Mutating a minibinder against a Faecalibacterium acetyltransferase

The target was an acetyltransferase from Faecalibacterium.

Target sequence: MEVLLHKVCGRPASRTMTLRAAGPEDAAAFYALQNEVRAAMPHPEQFVPDTLENIARCLKEDLCIGGWDGGRLGAYFILRYCGQDAHNYAAFMGIPREEWDGWANADSAIVHPGYRGNGLQRKLLEAALARLRPGIVGIGATVSPENQYSLNNALASGFEIVCRREMYGGYDRYLLAKRL

Its site spanned helices, strands and loops, and was met by a 75-residue helical minibinder with a C-terminal tail.

Starting binder sequence: SEIEKYAEEFAEAIKNGDEAEALQLVWRMLRKGFSEEDFEEVAKRLSPKQAEAFRRMLESSGRRNFRFYKNLFKN

Backbone model:
């Protein structure tokens, strides 16, 4: 899938980013991009990064999409197939355990600040949906109620608020579902 | 004690089949900074099956894999 970049680093552009399935060979690039994006955040201490080891596991076992501007990784998306694990957001939305195998977690979406304004969050989700494992009937996600940007993007992408509850040992979150 | 309280609540969540609440309790203990010794004291107060579930959830949520502050779109 190719996405037209209208703007890069605040300047007009007229080139494409390639969204493609990522594999274990992309682990270093994912890790580097995560750390670069975290370092650019106003409060990086409030974002706990994934380890390289966990990123590598996701690239092997889950559905990962990378967005490439030539040789530069500018964005990525991780969708986790949690199955029967309690980390499946289905567990927190009251979905019966026998249905959990049909639910995947929209675990993380990262877009480098220089690539913002190109609709990449939505396009990454579209690229993932086109590649879903058979049998997936729903996607779960969490968003802070105070993160209106992420909430609006999720709602515009067809997610619905299912409930609002404590997550991660003390954080207030909407649980969102996109039924397929 | 705090350890006794967490052990009782975890055991109750498992008995009720509420794995989301059980995992939430593990997350609370991790966020509070429980040591390995504290986790062992919690596990000692659980039945063998409950302790196995507790250790599995702790490992899957352990310091290497634990992710605070998850949001669908990171800004």
């Amino acid at each position: 899938m190719e996405v037209l970049l209208h703007k890069v680093c605040g300047r007009p552009a007229s080139r494409t980013m390639t969204l493609r399935a990522a594999g274990p060979e992309d682990a270093a690039a994912f890790y580097a991009l995560q750390n670069e994006v975290r370092a650019a955040m106003p409060h990086p201490e409030q974002f706990v990064p994934d380890t390289l080891e966990n990123i590598a596991r996701c690239l092997k076992e889950d559905l990962c999409i990378g967005g490439w501007d030539g040789g530069r990784l500018g964005a990525y998306f991780i969708l986790r197939y949690c199955g029967q694990d309690a980390h499946n957001y289905a567990a927190f939305m009251g979905i019966p355990r026998e249905e959990w195998d049909g639910w995947a977690n929209a675990d993380s979406a990262i877009v480098h600040p220089g690539y913002r304004g190109n609709g990449l969050q939505r396009k990454l989700l579209e690229a993932a949906l086109a590649r879903l494992r058979p049998g997936i009937v729903g996607i779960g996600a969490t968003v802070s109620p105070e993160n209106q940007y992420s909430l609006n993007n999720a709602l515009a992408s067809g997610f619905e608020i299912v409930c609002r509850r404590e997550m991660y040992g003390g954080y207030d979150r909407y649980l969102l579902a996109k039924r397929l | 004690s705090e350890i006794e309280k967490y052990a009782e609540e975890f055991a109750e969540a498992i008995k009720n089949g509420d794995e989301a609440e059980a995992l939430q309790l593990v997350w609370r203990m991790l966020r509070k900074g429980f040591s390995e010794e504290d986790f062992e004291e919690v596990a000692k107060r659980l039945s063998p099956k409950q302790a196995e579930a507790f250790r599995r959830m702790l490992e899957s949520s352990g310091r290497r894999n634990f992710r605070f502050y998850k949001n669908l779109f990171k800004n």

Binder helix 2 lay against target H87, F92 and the stretch from E166 to Y171. The tail ran past target F47 and V48 toward D107, A109, T142 and S150. All structures and binding changes here were computed predictions rather than experimental observations. Each design was made from the incumbent, the best design up to that point.

1. L72N replaced a tail leucine that touched target A106, A141 and F159 and shared backbone hydrogen bonds with A109 and T142. Predicted target engagement was comparable to that of the starting design, which remained the incumbent. The asparagine only grazed target A109, Q121 and S150, the pose shifted, and binder K70 lost its salt bridge to target D107. The contacts did not explain why this cost so little.

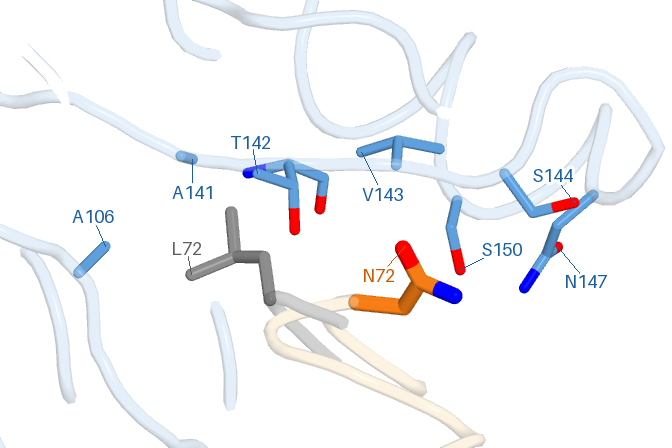
L72N is shown near target A106, A141, T142 and S150, with the old side chain gray, the new one orange and target residues blue. Only one of the repeated predictions is pictured each time, with dashes for its possible hydrogen bonds; the description keeps to bonds found in a majority of the models.

2. K74G removed a tail side chain that rested on target F47 and I110, at a position whose backbone bonded to A109. The prediction made it a likely wash, and it was not kept. The glycine backbone bonded to target S150 instead, perhaps offsetting the losses, which included the contacts of binder N75.

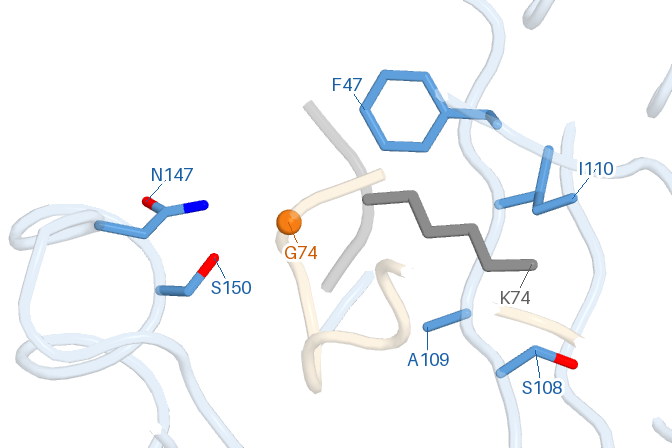
K74G is shown with target F47, A109, I110 and S150.

3. R64Y changed a helix 4 arginine that only brushed target T51. Modelling suggested better binding, and this design became the incumbent. The tyrosine settled against target R80, C82, D85 and H87, and the backbone of binder G62 gained a hydrogen bond to target N54. A broad, neutral ring probably suited this patch better than a positive charge approaching target R80.

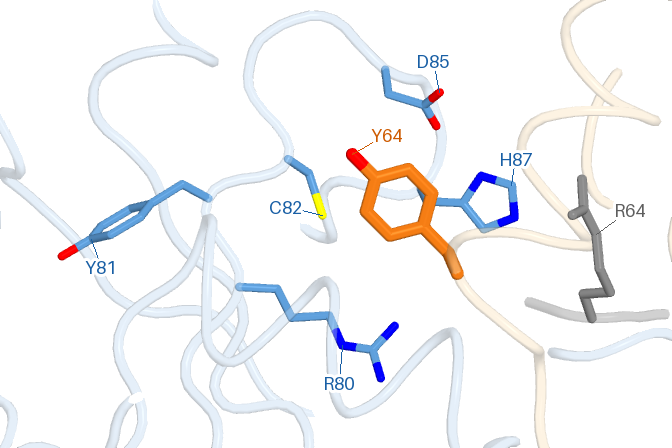
R64Y is shown with target R80, C82, D85 and H87, the old binder laid onto the new pose.

4. W27L, R31I and F68L were made together. On helix 2, W27 had covered target H87, F92, M167 and Y168, while R31 had bonded to the target G169 backbone and touched Y171. In the tail, F68 had met target V48 and Y171. Predicted engagement fell far below the incumbent's, and the design was dropped. L27 reached only target Y168, I31 merely touched G169, and L68 moved to Q46 and F47. Lost aromatic surface and the missing hydrogen bond were plausible causes, though no mutation was isolated.

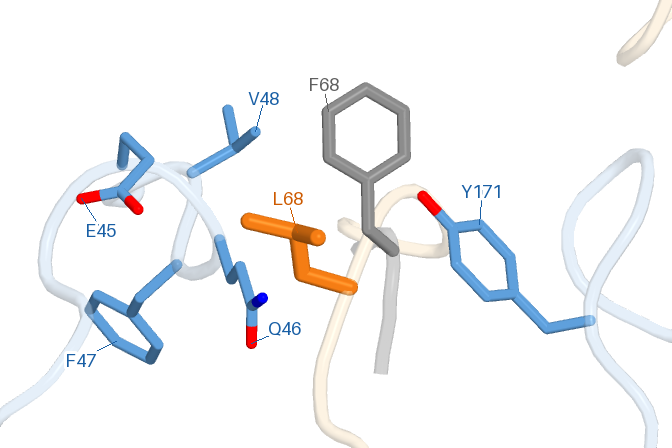
F68L is shown with target Q46, F47, V48 and Y171.

5. A20L enlarged a helix 2 alanine that sat against target A91 and F92. It was a predicted setback, so alanine stayed. Leucine kept both partners, but binder E19 lost contact with target W100, and binder Q24 stopped packing against E166 and M167. The extra bulk may have kept the helix from seating closely.

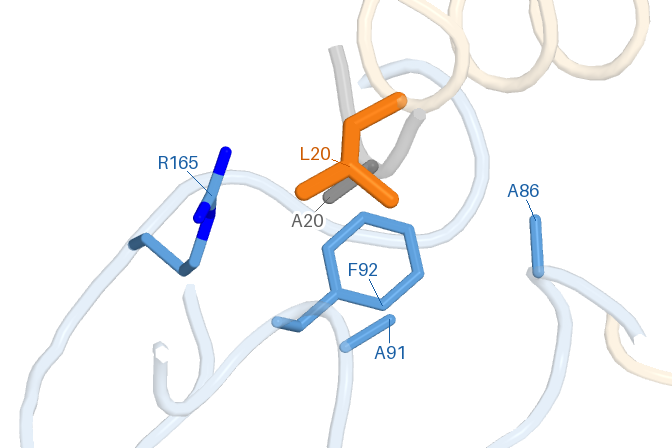
A20L is shown with target A86, A91, F92 and R165.

6. Y64L replaced the tyrosine lying on target R80, C82, D85 and H87. The calculation suggested poorer binding, and tyrosine was retained. Leucine made only a backbone hydrogen bond to target R80, so hydrophobicity alone seemed insufficient without the ring's reach and flat face.

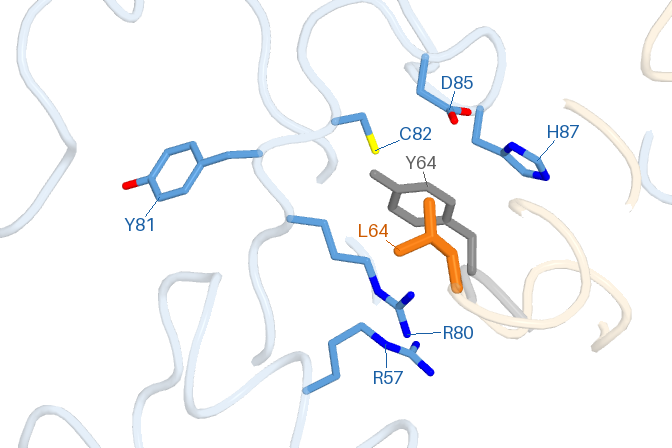
Y64L is shown with target R80, C82, D85 and H87.

7. Q24K altered a helix 2 glutamine that bonded to the target backbone at E166 and G169 and nestled against E166 and M167. Predicted engagement was reduced, and the incumbent stood. Lysine still touched target E166 but made neither hydrogen bond, and binder R28 lost contact with target G169. A long, charged side chain may have fitted poorly against this stretch of backbone.

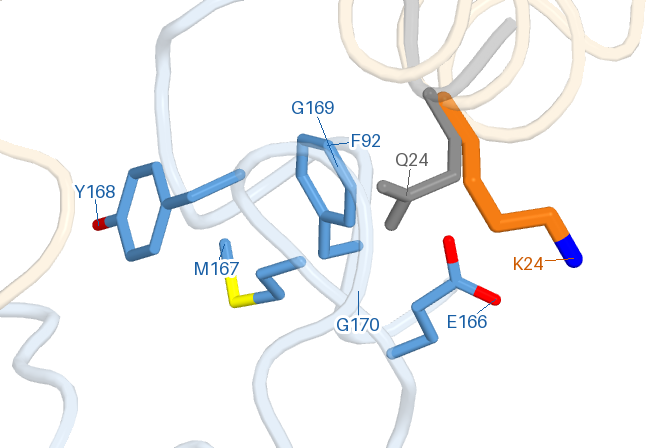
Q24K is shown with target E166, M167, Y168 and G169.

8. Q24V, F68L and L72R changed that same glutamine, the phenylalanine on target V48 and Y171, and the leucine on target A141, A154 and F159. The combination was computed to be a wash and was not adopted. The pose shifted: V24 touched target E166, L68 had no lasting partner, and R72 skimmed Q46, Y171 and R173. The contacts left this tolerance unexplained, but it cautioned against treating the glutamine's hydrogen bonds as indispensable.

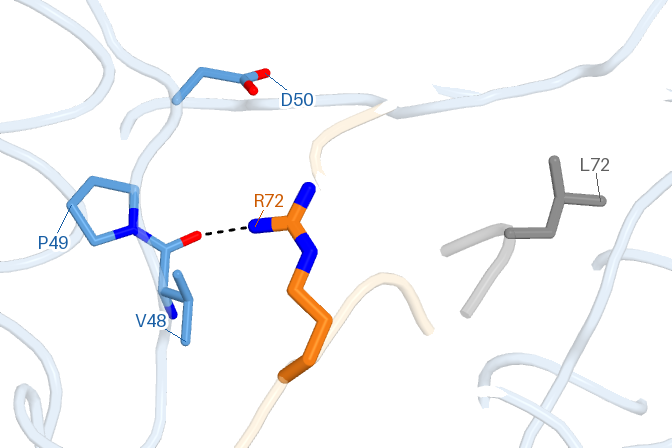
L72R is shown with target V48, P49 and D50, the old binder laid onto the new pose.

9. A20S, L23I and K70R came together. A20 had touched target A91 and F92, and L23 had touched A86, H87 and F92. K70 had paired with target D107, leaned on Y168 and bonded through its backbone to T142 and R173. Modelling suggested much poorer binding, and none was kept. S20 lost target A91, I23 lost A86, and R70 kept the salt bridge but lost the bond to R173. Several small misfits may have added up, though their shares could not be separated.

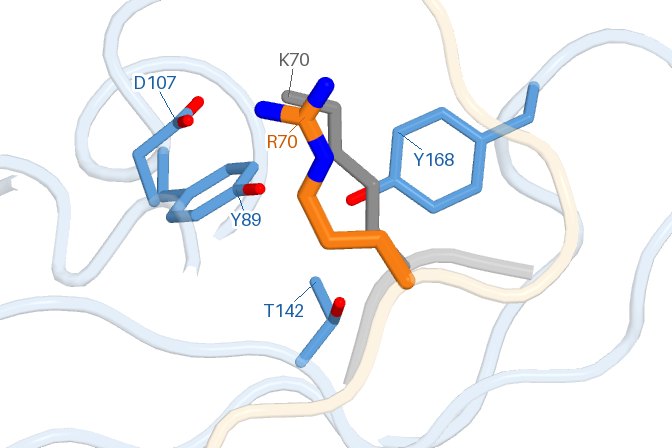
K70R is shown with target Y89, D107, T142 and Y168.

10. R31S, R63L and N65A replaced three polar residues. R31 had engaged target G169 and Y171, R63 on helix 4 had lain against the similarly charged target R57, and N65 in the tail had hydrogen-bonded to target P49 and D50. Computed engagement was lower, and the incumbent remained. S31 and A65 made only glancing contacts, while the L63 backbone bonded to target R80. Lost contacts probably outweighed any relief of charge repulsion.

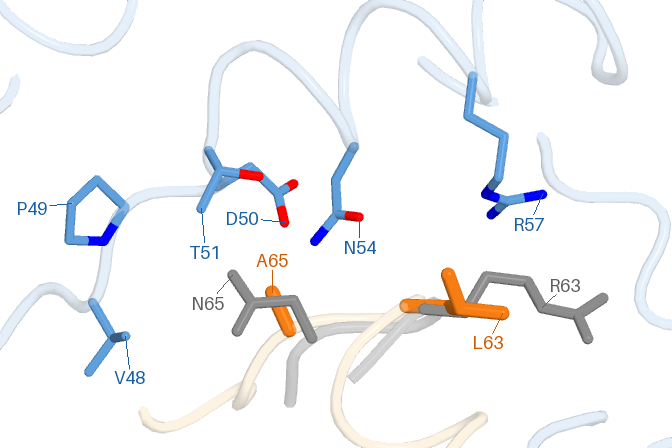
R63L and N65A are shown with target P49, D50, N54 and R57.

11. A20L, F68M and N75I changed the alanine on target A91 and F92, the phenylalanine on V48 and Y171, and the terminal asparagine on Y149. The set was a predicted setback and was discarded. M68 kept only target V48, and I75 moved to V111. As in design 5, binder E19 and Q24 lost packing, so A20L may again have contributed.

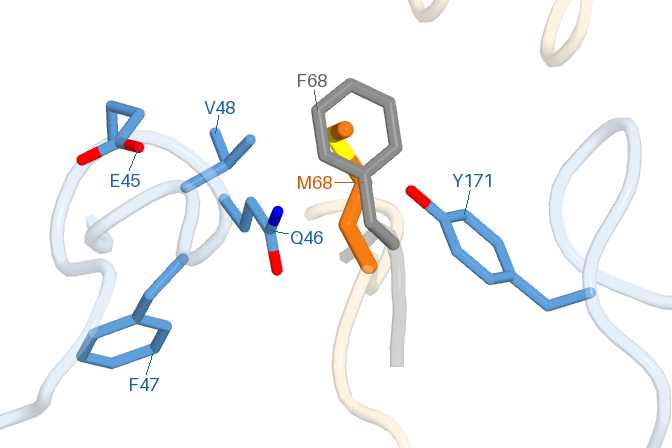
F68M is shown with target F47, V48 and Y171.

12. N71H replaced a tail asparagine that bonded to the backbone of target S144. The model suggested unchanged binding, so asparagine stayed. Histidine lightly touched target A109, N147 and S150. Binder Y64 and K70 lost some contacts, perhaps balanced by a new salt bridge from binder R63 to target E61.

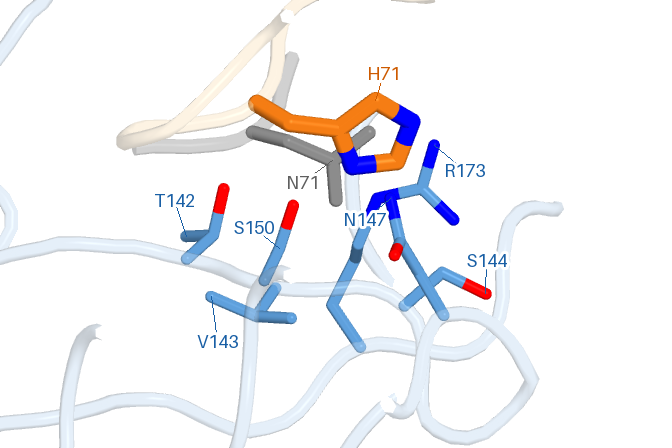
N71H is shown with target S144, N147 and S150.

13. N75Y put a ring on the binder's last residue, which had rested on target Y149. Predicted engagement was comparable to the incumbent's, and the mutation was set aside. Tyrosine lay against target R116 instead, apparently trading one peripheral contact for another.

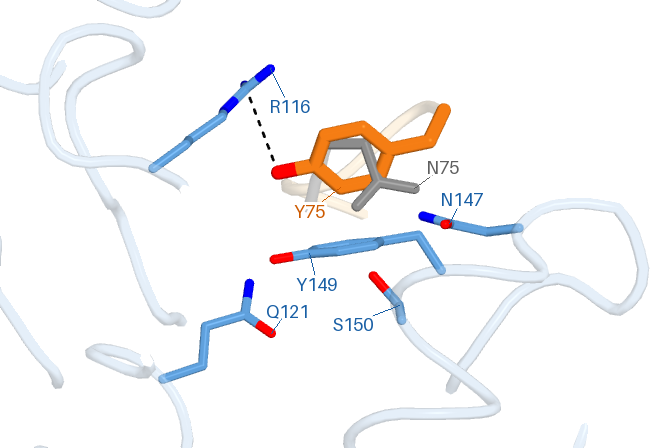
N75Y is shown with target R116 and Y149, the old binder laid onto the new pose.

14. G62K, F66Y and K74M spanned helix 4 and the tail. The G62 backbone had bonded to target N54, F66 had grazed V48 and Y168, and K74 had touched F47 and I110, with backbone bonds to A109 and Q121. This was a predicted improvement, and all three entered the incumbent. K62 kept its backbone bond, Y66 only brushed target Y168, and M74 retained A109 and I110. Binder K70 and F73 gained packing against target D107 and A109, respectively. Methionine may have suited the nonpolar I110, and replacing glycine may have steadied the helix, but neither effect was isolated.

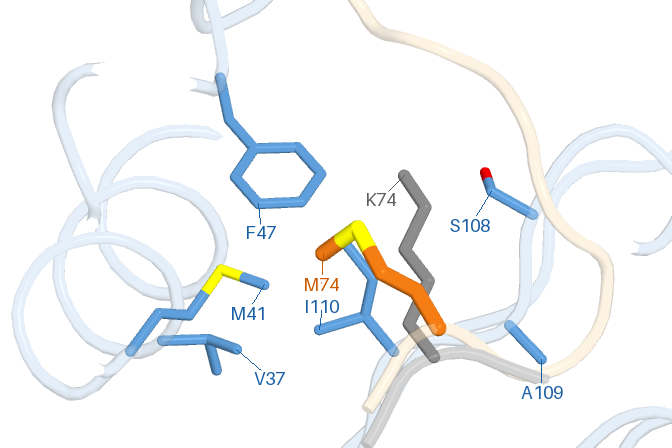
K74M is shown with target M41, F47, A109 and I110.

15. E19L, K44R and N71L were combined. E19 on helix 2 had formed a salt bridge with target R97 and touched W100, K44 on helix 3 had no regular target partner, and N71 had bonded to target S144. Modelling suggested unchanged binding, and the incumbent stood. L19 lay against target R97 and W100, L71 found M41 and F47, and R44 stayed off the interface. New nonpolar contact possibly made up for the lost polar bonds.

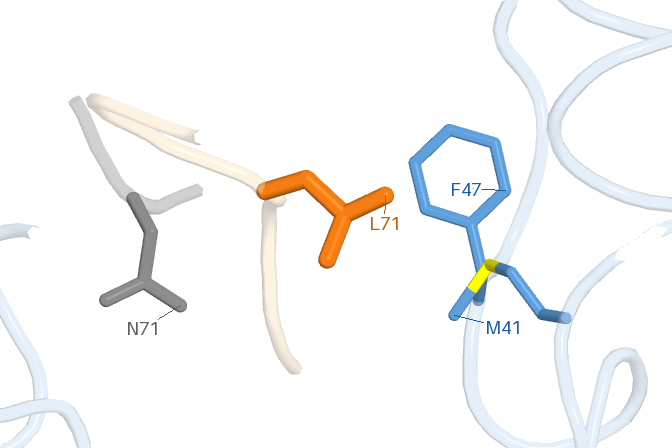
N71L is shown with target M41 and F47, the old binder laid onto the new pose.

16. E19L, R28K and R56E changed the glutamate paired with target R97, a helix 2 arginine paired with target E166, and a helix 4 arginine outside the interface. Predicted engagement was about level with the incumbent's, and none was carried forward. L19 touched target R97 and W100, K28 touched G169, and E56 found no partner. Both salt bridges were gone, suggesting that neither was essential.

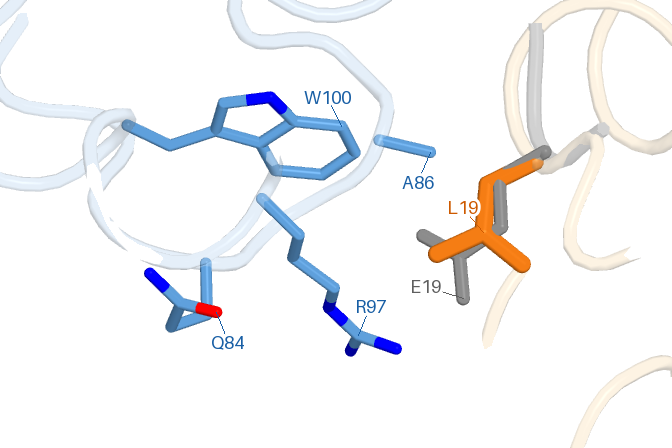
E19L is shown with target Q84, A86, R97 and W100.

17. F39L trimmed a helix 3 residue with no persistent target contact. By prediction it was a likely wash, and it was not kept. Leucine also stayed clear of the target, which probably accounted for the result.

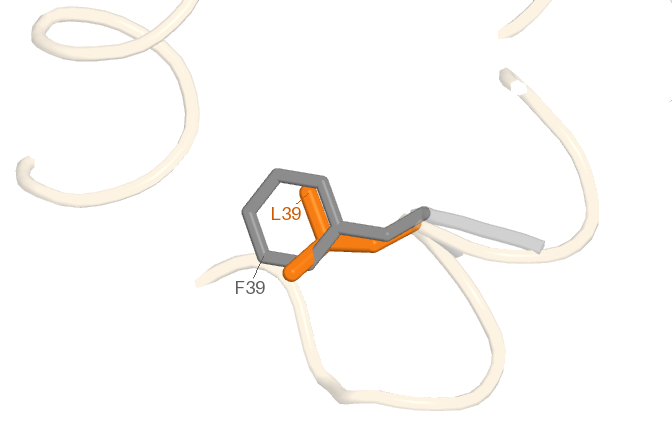
F39L is shown with no target residue close enough to draw.

18. N65G removed the side chain that bonded to target D50 and the P49 backbone. The calculation suggested unchanged binding, and the incumbent was retained. Glycine made no lasting contact, so those bonds seemed dispensable, hinting that the loss in design 10 owed more to R31S or R63L.

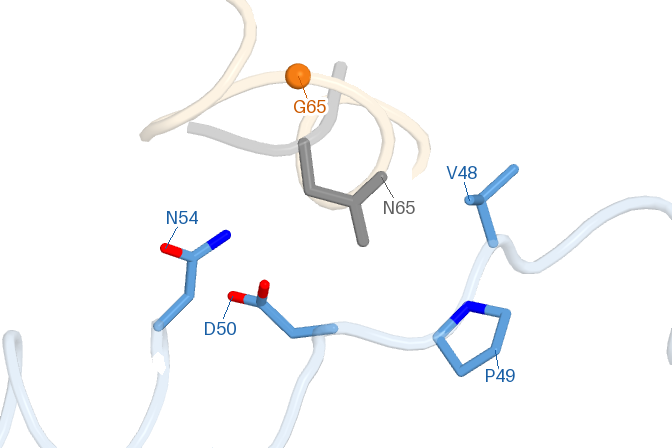
N65G is shown with target V48, P49, D50 and N54.

The best overall was design 14, carrying G62K, R64Y, F66Y and K74M. It was predicted to bind far better than the starting design, and its interface was modelled with confidence.

Final binder sequence: SEIEKYAEEFAEAIKNGDEAEALQLVWRMLRKGFSEEDFEEVAKRLSPKQAEAFRRMLESSKRYNYRFYKNLFMN

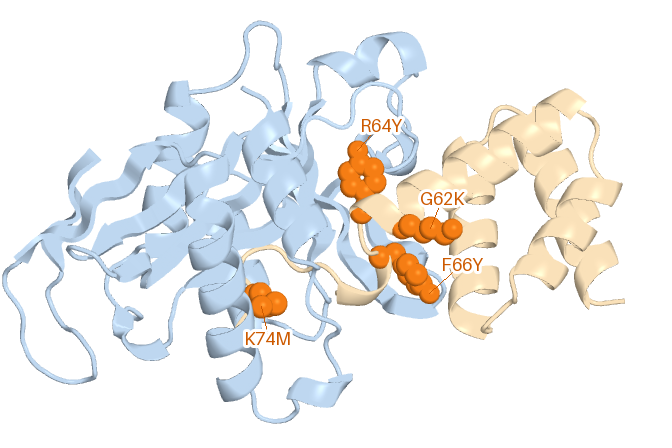
The final complex is shown with the target pale blue, the binder pale orange and the side chains that differ from the start as orange spheres.

The predictions favored a binder that held this target with two helices and an extended tail. The clearest preference was at binder position 64, where tyrosine covered target R80, C82, D85 and H87 as neither arginine nor leucine did. On helix 2, they favored a small alanine at 20 against target A91 and F92, and glutamine over lysine at 24. Grouped mutations gave less direct support for keeping leucine at 23, a broad tryptophan at 27 and a long, hydrogen-bonding arginine at 31.

In the tail, the favored design placed lysine at 70 beside target D107 and nonpolar side chains at 72 to 74, with backbone hydrogen bonds to target T142 and A109. Methionine at 74 was supported only together with K62 and Y66, and F73 was never varied. Positions 65, 71, 72, 74 and 75 each tolerated a single substitution, so a modelled contact did not always mark a requirement. The changes to avoid, by these predictions, were extra bulk at 20, lysine at 24, loss of the ring at 64, the combination of A20S, L23I and K70R, and combinations that shortened W27 or R31.